Changes to a nanobody against a UPF0033 domain-containing protein

Target, a UPF0033 domain-containing protein: MAEQKVDVKGETCPVPLVEARKALRKAAPGDIVEIEGTHPASKKEIPMAVEALGLELVDIQEKNGVWTIKIRK

Starting nanobody, numbered sequentially rather than by an antibody scheme: QVQLQESGGGLVQPGGSLRLSCAASGSIDGFTVLGWYRQAPGKQREPVAISHAGGSADYAEPVKGRFTISRDNAQNKVYLQMNSLKPEDTAVYYCWLYDFLEDEESWGQGTQVTVSS

Predicted complex (target, then binder):
């Protein structure tokens, strides 16, 4: 079971969403994809996208303007 | 794959306005991200305005307050209202669509916008 980290800090739409989808495509079932970013709209949109794919949102956190979202493939 | 066709480009004087339209061949409802990119001569293609699936929009800093993106999901169209146009807005403008569920991207052919006195 692998864990991928995707760094999109400083990036704005559509980069955080597109990079998250790319990582999820590469991940094997059961893998964890962790997205780290700063764009507020992407923090809201990525969880909606995870639900639309039928995947599990493991964790969502934010500290000092940096949010982290963990997704189980 | 959705096909995109832009229209509405042209020659306009500084301070003028244009409205770009983009017609999509299929539904843009669902989890689709839509937007406009532009490419000036000798430069890289860059995002201008992005309409998120949830209804919010992002704009590049140089166009904030001047450009407005909108979408009409019922008619499968996306628009870019461009006001207070400047010579630096001169570029080929491309309609762009990202289908998140299929992980598929579509581009239009481009429409030329030229802002010159």

Every structure and binding effect described here was predicted by computation, not measured.

1. Benchmarked against the starting nanobody, the A53F/D103L variant ranked lower for predicted binding. The backbone of A53 in CDR2 had hydrogen-bonded to target E45, while D103 in CDR3 had rested on target R21 and formed a salt bridge with R25. The variant could not be placed reliably, so added bulk and lost charge both remained possible causes. The starting nanobody stayed as the working design.

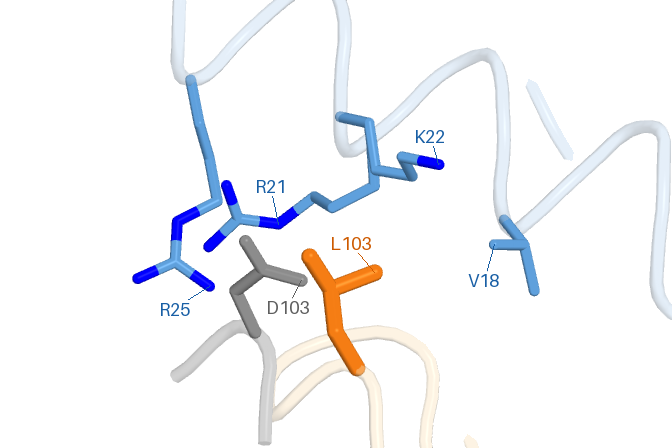
D103L is shown near target V18, R21, K22 and R25, with the old side chain gray, the new one orange and target residues blue. Throughout, dashed lines are the polar contacts of just the one model drawn; the description keeps to bonds found in a majority of the models.

2. The H52K/D103K variant was predicted to be a far worse binder than the working design. H52 in CDR2 had touched target C13 and hydrogen-bonded to E45, and D103 had paired with target R25. No dependable pose emerged. A lysine at 103 may have been repelled by the target's arginines, but its effect could not be separated from that of H52K. Both changes were dropped.

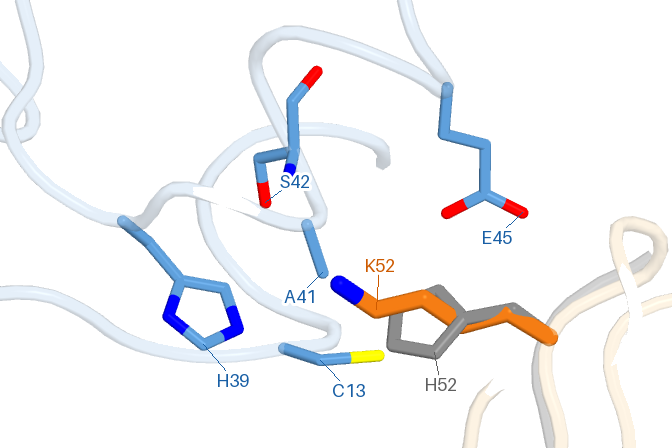
H52K is shown near target C13, H39 and E45, with the variant laid onto the earlier design's pose.

3. With H52S and F100R applied, binding was expected to weaken sharply. Besides removing the histidine that bonded to target E45, this design replaced a CDR3 ring that had nestled among target L17, R21, A49 and L53. Arginine plausibly suited that largely nonpolar patch poorly, especially beside another arginine, though there was no trustworthy pose to confirm it. Neither change was kept.

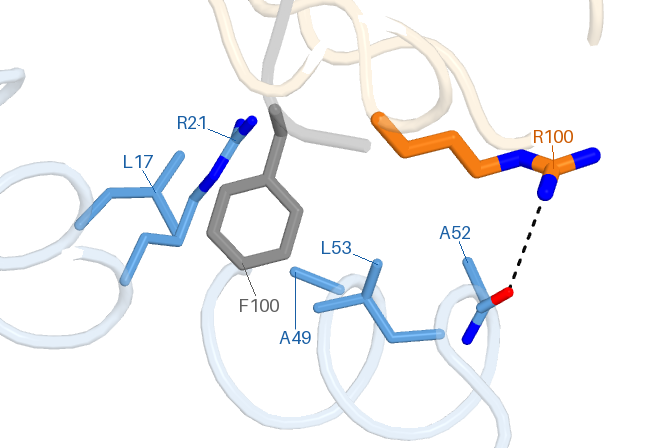
F100R is shown among target L17, R21, A49, A52 and L53.

4. Compared with the working design, the V33I/Y98F variant ranked higher for predicted binding. V33 in CDR1 had only grazed target C13, L17 and E45, whereas isoleucine, one carbon larger, settled against L17. Position 98 in CDR3 lost its hydroxyl but still lay against target V18 and R21. Closer nonpolar packing was a reasonable explanation, with the credit undivided. This became the working design.

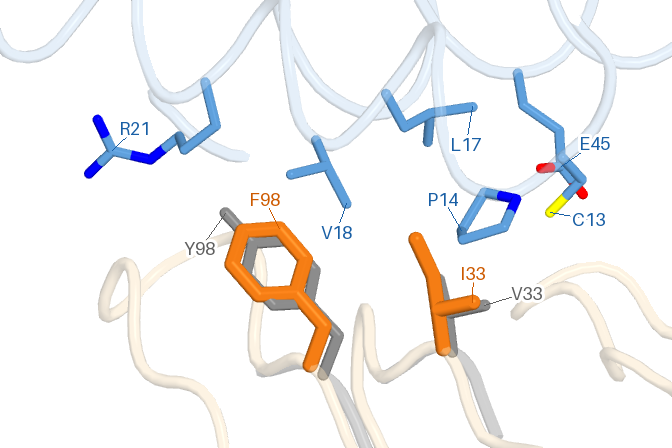
Y98F and V33I are shown with target C13, L17, V18, R21 and E45.

5. The H52E variant was modelled as a better binder than the working design. Histidine had contacted target C13, A41 and E45, with a hydrogen bond to the last. Glutamate still touched C13 and E45, but gave up the bond and brought two negative charges close together. The contacts did not explain the gain. H52E was carried forward.

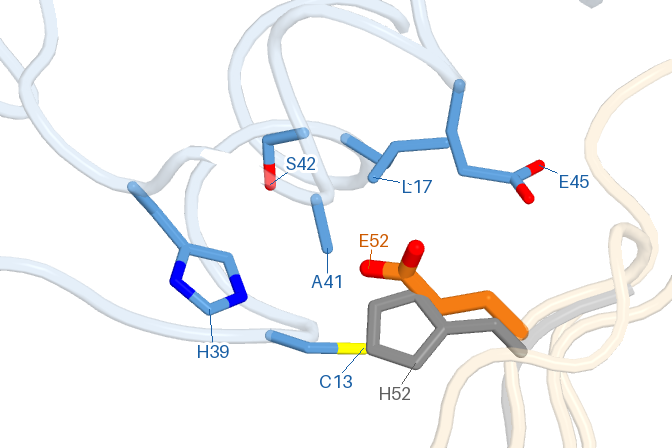
H52E is shown beside target C13, H39, A41 and E45.

6. When G54S and D103S were applied, the hold on the target was predicted to weaken. In CDR2, G54 had bonded to target E45 through its backbone; serine also bonded to E45 and reached M48. S103 stayed against target R21 but could not form the salt bridge to R25, and binder D58 lost its hydrogen bond to the backbone of target C13. In this setting the losses may have outweighed the new contact. The working design was unchanged.

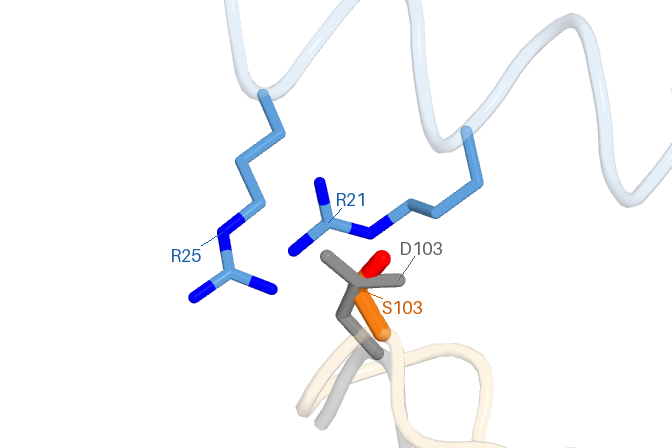
D103S is shown with target R21 and R25.

7. Set against the working design, the F100I variant ranked lower for computed binding. Phenylalanine had spanned target L17, R21, A49 and L53. Isoleucine kept the backbone hydrogen bond to R21 but packed only against L17. The smaller side chain probably left this patch less well covered here, and a new contact between binder D103 and target R25 did not compensate. F100 was retained.

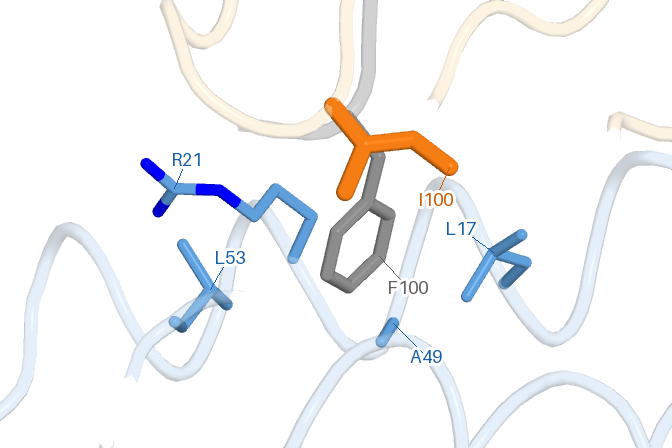
F100I is shown against target L17, R21, A49 and L53.

8. The F31I variant was predicted to bind the target less well than the working design. The CDR1 ring had lain across M48 and A49 on a target helix, while isoleucine made no lasting contact. Its shorter side chain, branched next to the backbone, may have lacked the reach or shape for that surface. Binder D103 again picked up a contact with target R25. The change was discarded.

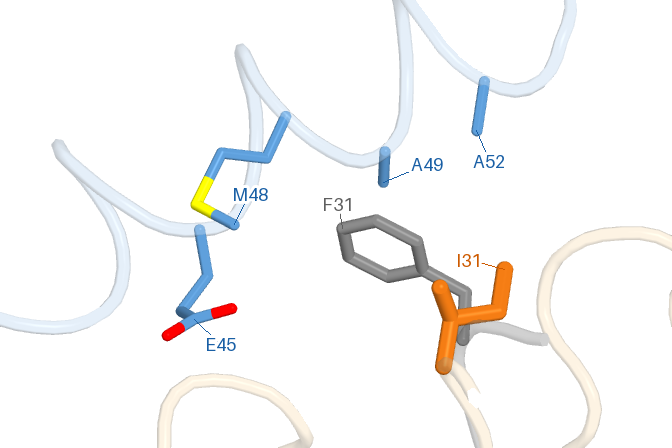
F31I is shown near target E45, M48, A49 and A52.

9. With E52H, G54S, D58E and E102R applied, binding was expected to strengthen. Restoring H52 removed the like charge beside target E45, and S54 again bonded to E45 and touched M48. In CDR2, the longer E58 kept the hydrogen bond to target H39 and added packing there, though the bond to the backbone of C13 disappeared. Position 102 in CDR3 only skimmed target R21, before and after. Since H52E had helped on its own and G54S had belonged to a losing pair, no single cause could be assigned. All four changes entered the working design.

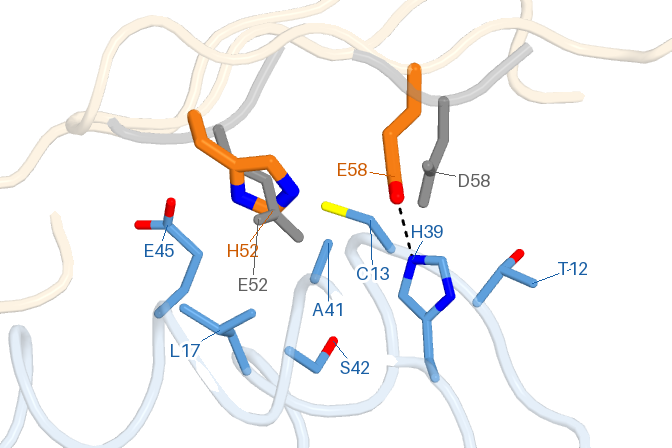
E52H and D58E are shown with target C13, H39, A41 and E45.

10. Benchmarked against the working design, the F31L/L34M/F100I variant ranked higher for predicted binding. L31 held on to target M48 but let go of A49 and A52, and position 34 made no stable target contact as either residue. I100 touched target L17 and A49 and kept its backbone bond to R21. Elsewhere, binder I33 shifted from target L17 to C13 and E45, and binder H52 gained target A41. Binder I50 lost target P14, and S54 lost its bond to target E45. F100I had been unfavorable alone, so this rearrangement may have accommodated it, or the other changes may have covered its cost. All three were kept.

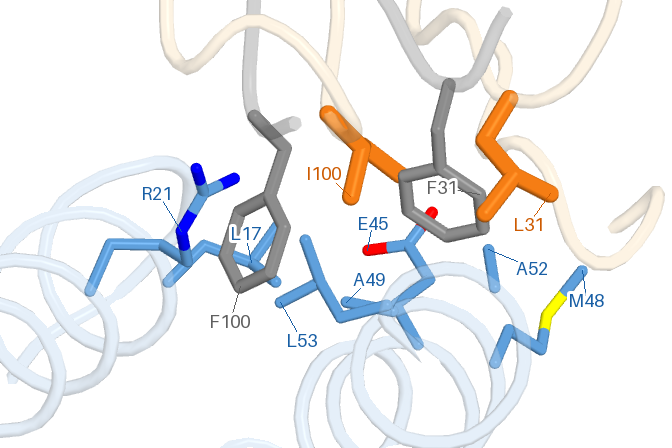
F100I and F31L are shown with target L17, R21, M48, A49 and A52.

11. The I50Y/E58L/R102D/D103Y variant was computed to be a much poorer binder than the working design. Binder I50 and R102 had only brushed target C13 and R21, respectively, but E58 had hydrogen-bonded to target H39 and D103 had paired with target R25. Removing both polar links while adding two large rings may have been too disruptive, although the variant's placement was too uncertain to tell. None of the changes was adopted.

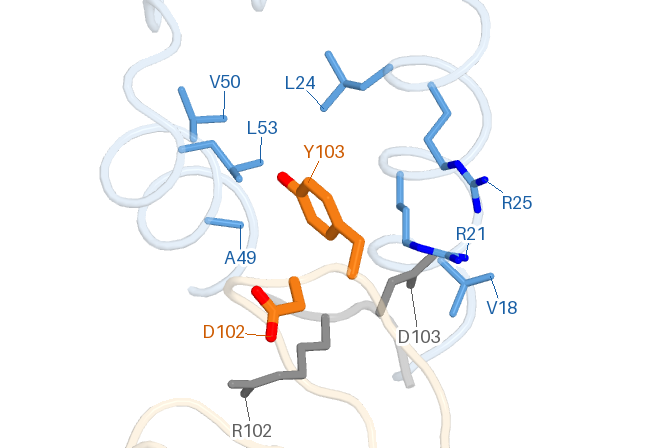
D103Y and R102D are shown near target V18, R21, L24 and R25.

12. When G30P and D103S were applied, the hold on the target was predicted to strengthen. Position 30 in CDR1 had no persistent target contact before or after. S103 remained against target R21 without the salt bridge to R25. Binder L101 gained a contact with target A49, while I100 lost its backbone bond to target R21. Proline may have steadied the loop by restricting its backbone, but the contacts offered no clear explanation, and D103S had also appeared in the lower-ranked design 6. The pair joined the working design.

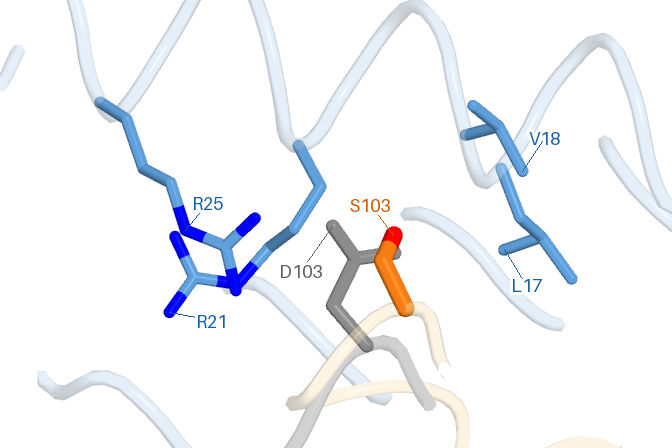
D103S is shown beside target L17, V18, R21 and R25.

13. Relative to the working design, the I50P/S54T/F98W/S103N variant ranked far lower for predicted binding. Binder I50 had touched target C13, S54 had met target K44, and S103 had leaned on target R21. F98 had fitted against target P14, L17 and V18. No credible pose was found. Proline might have distorted the strand at the start of CDR2, or tryptophan might have crowded the site at 98. The whole set was dropped.

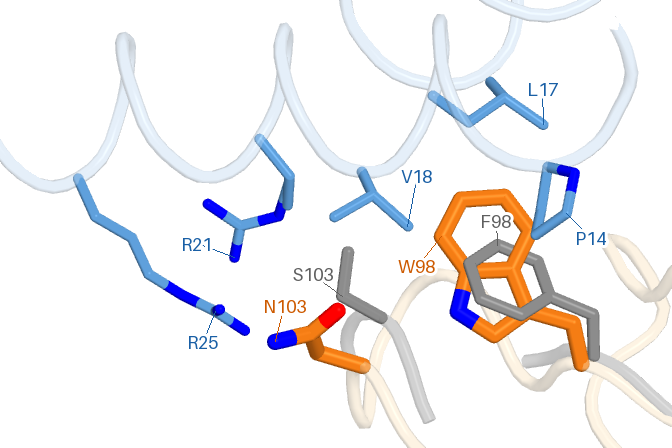
F98W and S103N are shown near target P14, L17, V18 and R21, with the variant laid onto the earlier design's pose.

14. The L31M/I33E/S103Y variant was predicted to be a far worse binder than the working design. L31 had contacted target M48, I33 had sat against target C13 and E45, and S103 had touched target R21. The new complex could not be modelled with confidence. A partly buried charge at 33 or excess bulk at 103 could have been responsible, though design 5 had shown that an acid near target E45 was not always penalized. The working design stood.

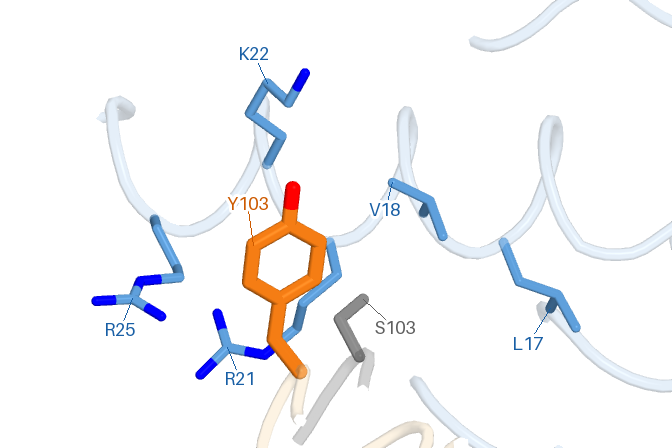
S103Y is shown with target V18, R21, K22 and R25.

15. With E58D and F98Y applied, binding was expected to weaken greatly. Both changes restored starting residues. D58 still hydrogen-bonded to target H39 but no longer packed against it, and Y98 met target P14, L17 and V18 just as phenylalanine had. A shorter reach at 58 and a hydroxyl in nonpolar surroundings at 98 were explanations consistent with designs 4 and 9, but the small contact difference hardly accounted for so large a drop. E58 and F98 stayed.

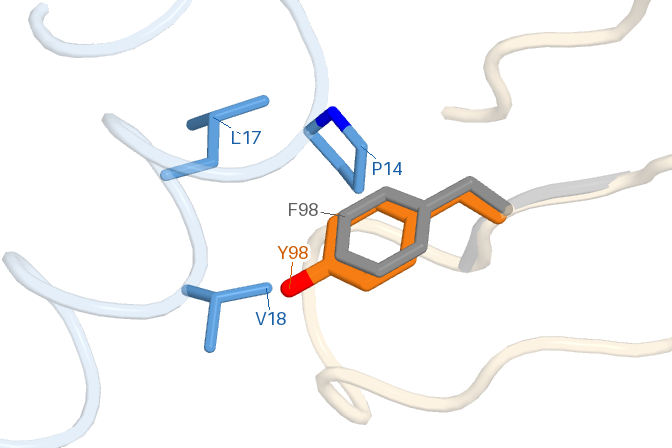
F98Y is shown against target P14, L17 and V18.

16. Compared with the working design, the I28L/D29S/S103D variant ranked far lower for predicted binding. CDR1 positions 28 and 29 made no lasting target contact in either form. D103 recovered the salt bridge with target R25, and binder I100 regained its backbone bond to target R21. These gains left the loss unexplained, though an indirect effect on the shape of CDR1 was possible. The changes were not kept.

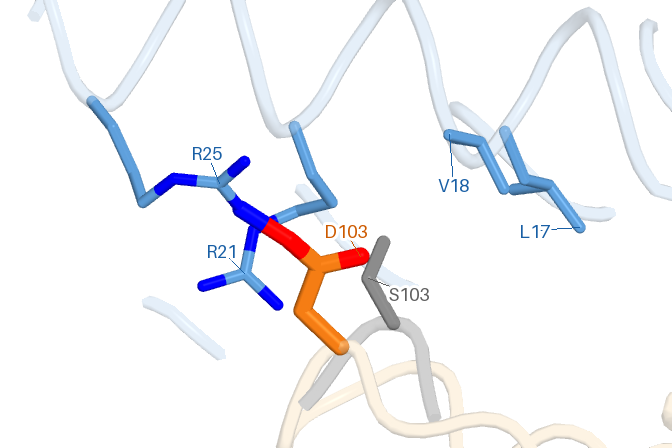
S103D is shown near target L17, V18, R21 and R25.

Design 12 was the best overall, ranking far above the start for predicted binding, with a confidently modelled interface. It carried G30P, F31L, V33I, L34M, G54S, D58E, Y98F, F100I, E102R and D103S.

Final sequence: QVQLQESGGGLVQPGGSLRLSCAASGSIDPLTIMGWYRQAPGKQREPVAISHASGSAEYAEPVKGRFTISRDNAQNKVYLQMNSLKPEDTAVYYCWLFDILRSEESWGQGTQVTVSS

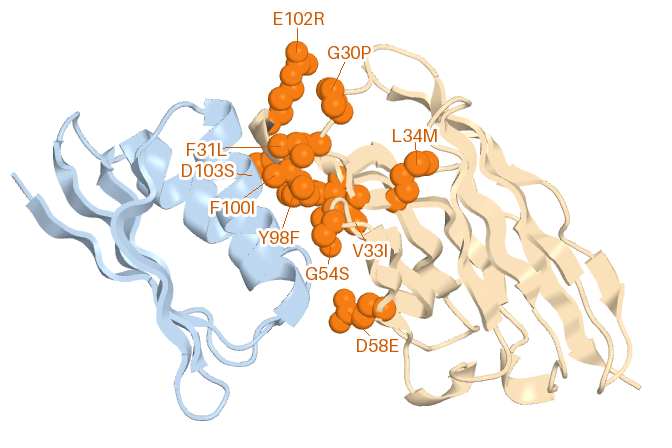
The whole final complex is shown with the target pale blue, the binder pale orange and the side chains that differ from the start as orange spheres.

The predictions favored a nonpolar CDR3 surface against this target. Binder W96 covered target C13 and P14, and F98 covered target P14, L17 and V18. I100 met target L17 and E45, while L101 lay against target A49, A52 and L53. In CDR1, the preferred combination placed leucine at 31 against target M48 and isoleucine at 33 against target C13 and E45, with proline at 30 and methionine at 34 outside the contact surface.

The favored polar contacts included hydrogen bonds from binder H52 and the A53 backbone to target E45, and from E58 to target H39, although glutamate also served at 52. The backbones of binder L101 and R102 bonded to target R21 and R25, respectively. Small serines sufficed at 54 and 103, against target K44 and R21, and binder I50 added packing at target C13. A salt bridge to target R25 was dispensable.

The predictions disfavored isoleucine at 31 and, as a lone change, isoleucine at 100. Combined changes gave less certain warnings against arginine at 100, glutamate at 33, proline or tyrosine at 50, lysine or serine at 52, aspartate or leucine at 58, tyrosine or tryptophan at 98, and bulky or positive residues at 103. They also favored leaving I28 and D29 alone, even though neither made steady contact with the target.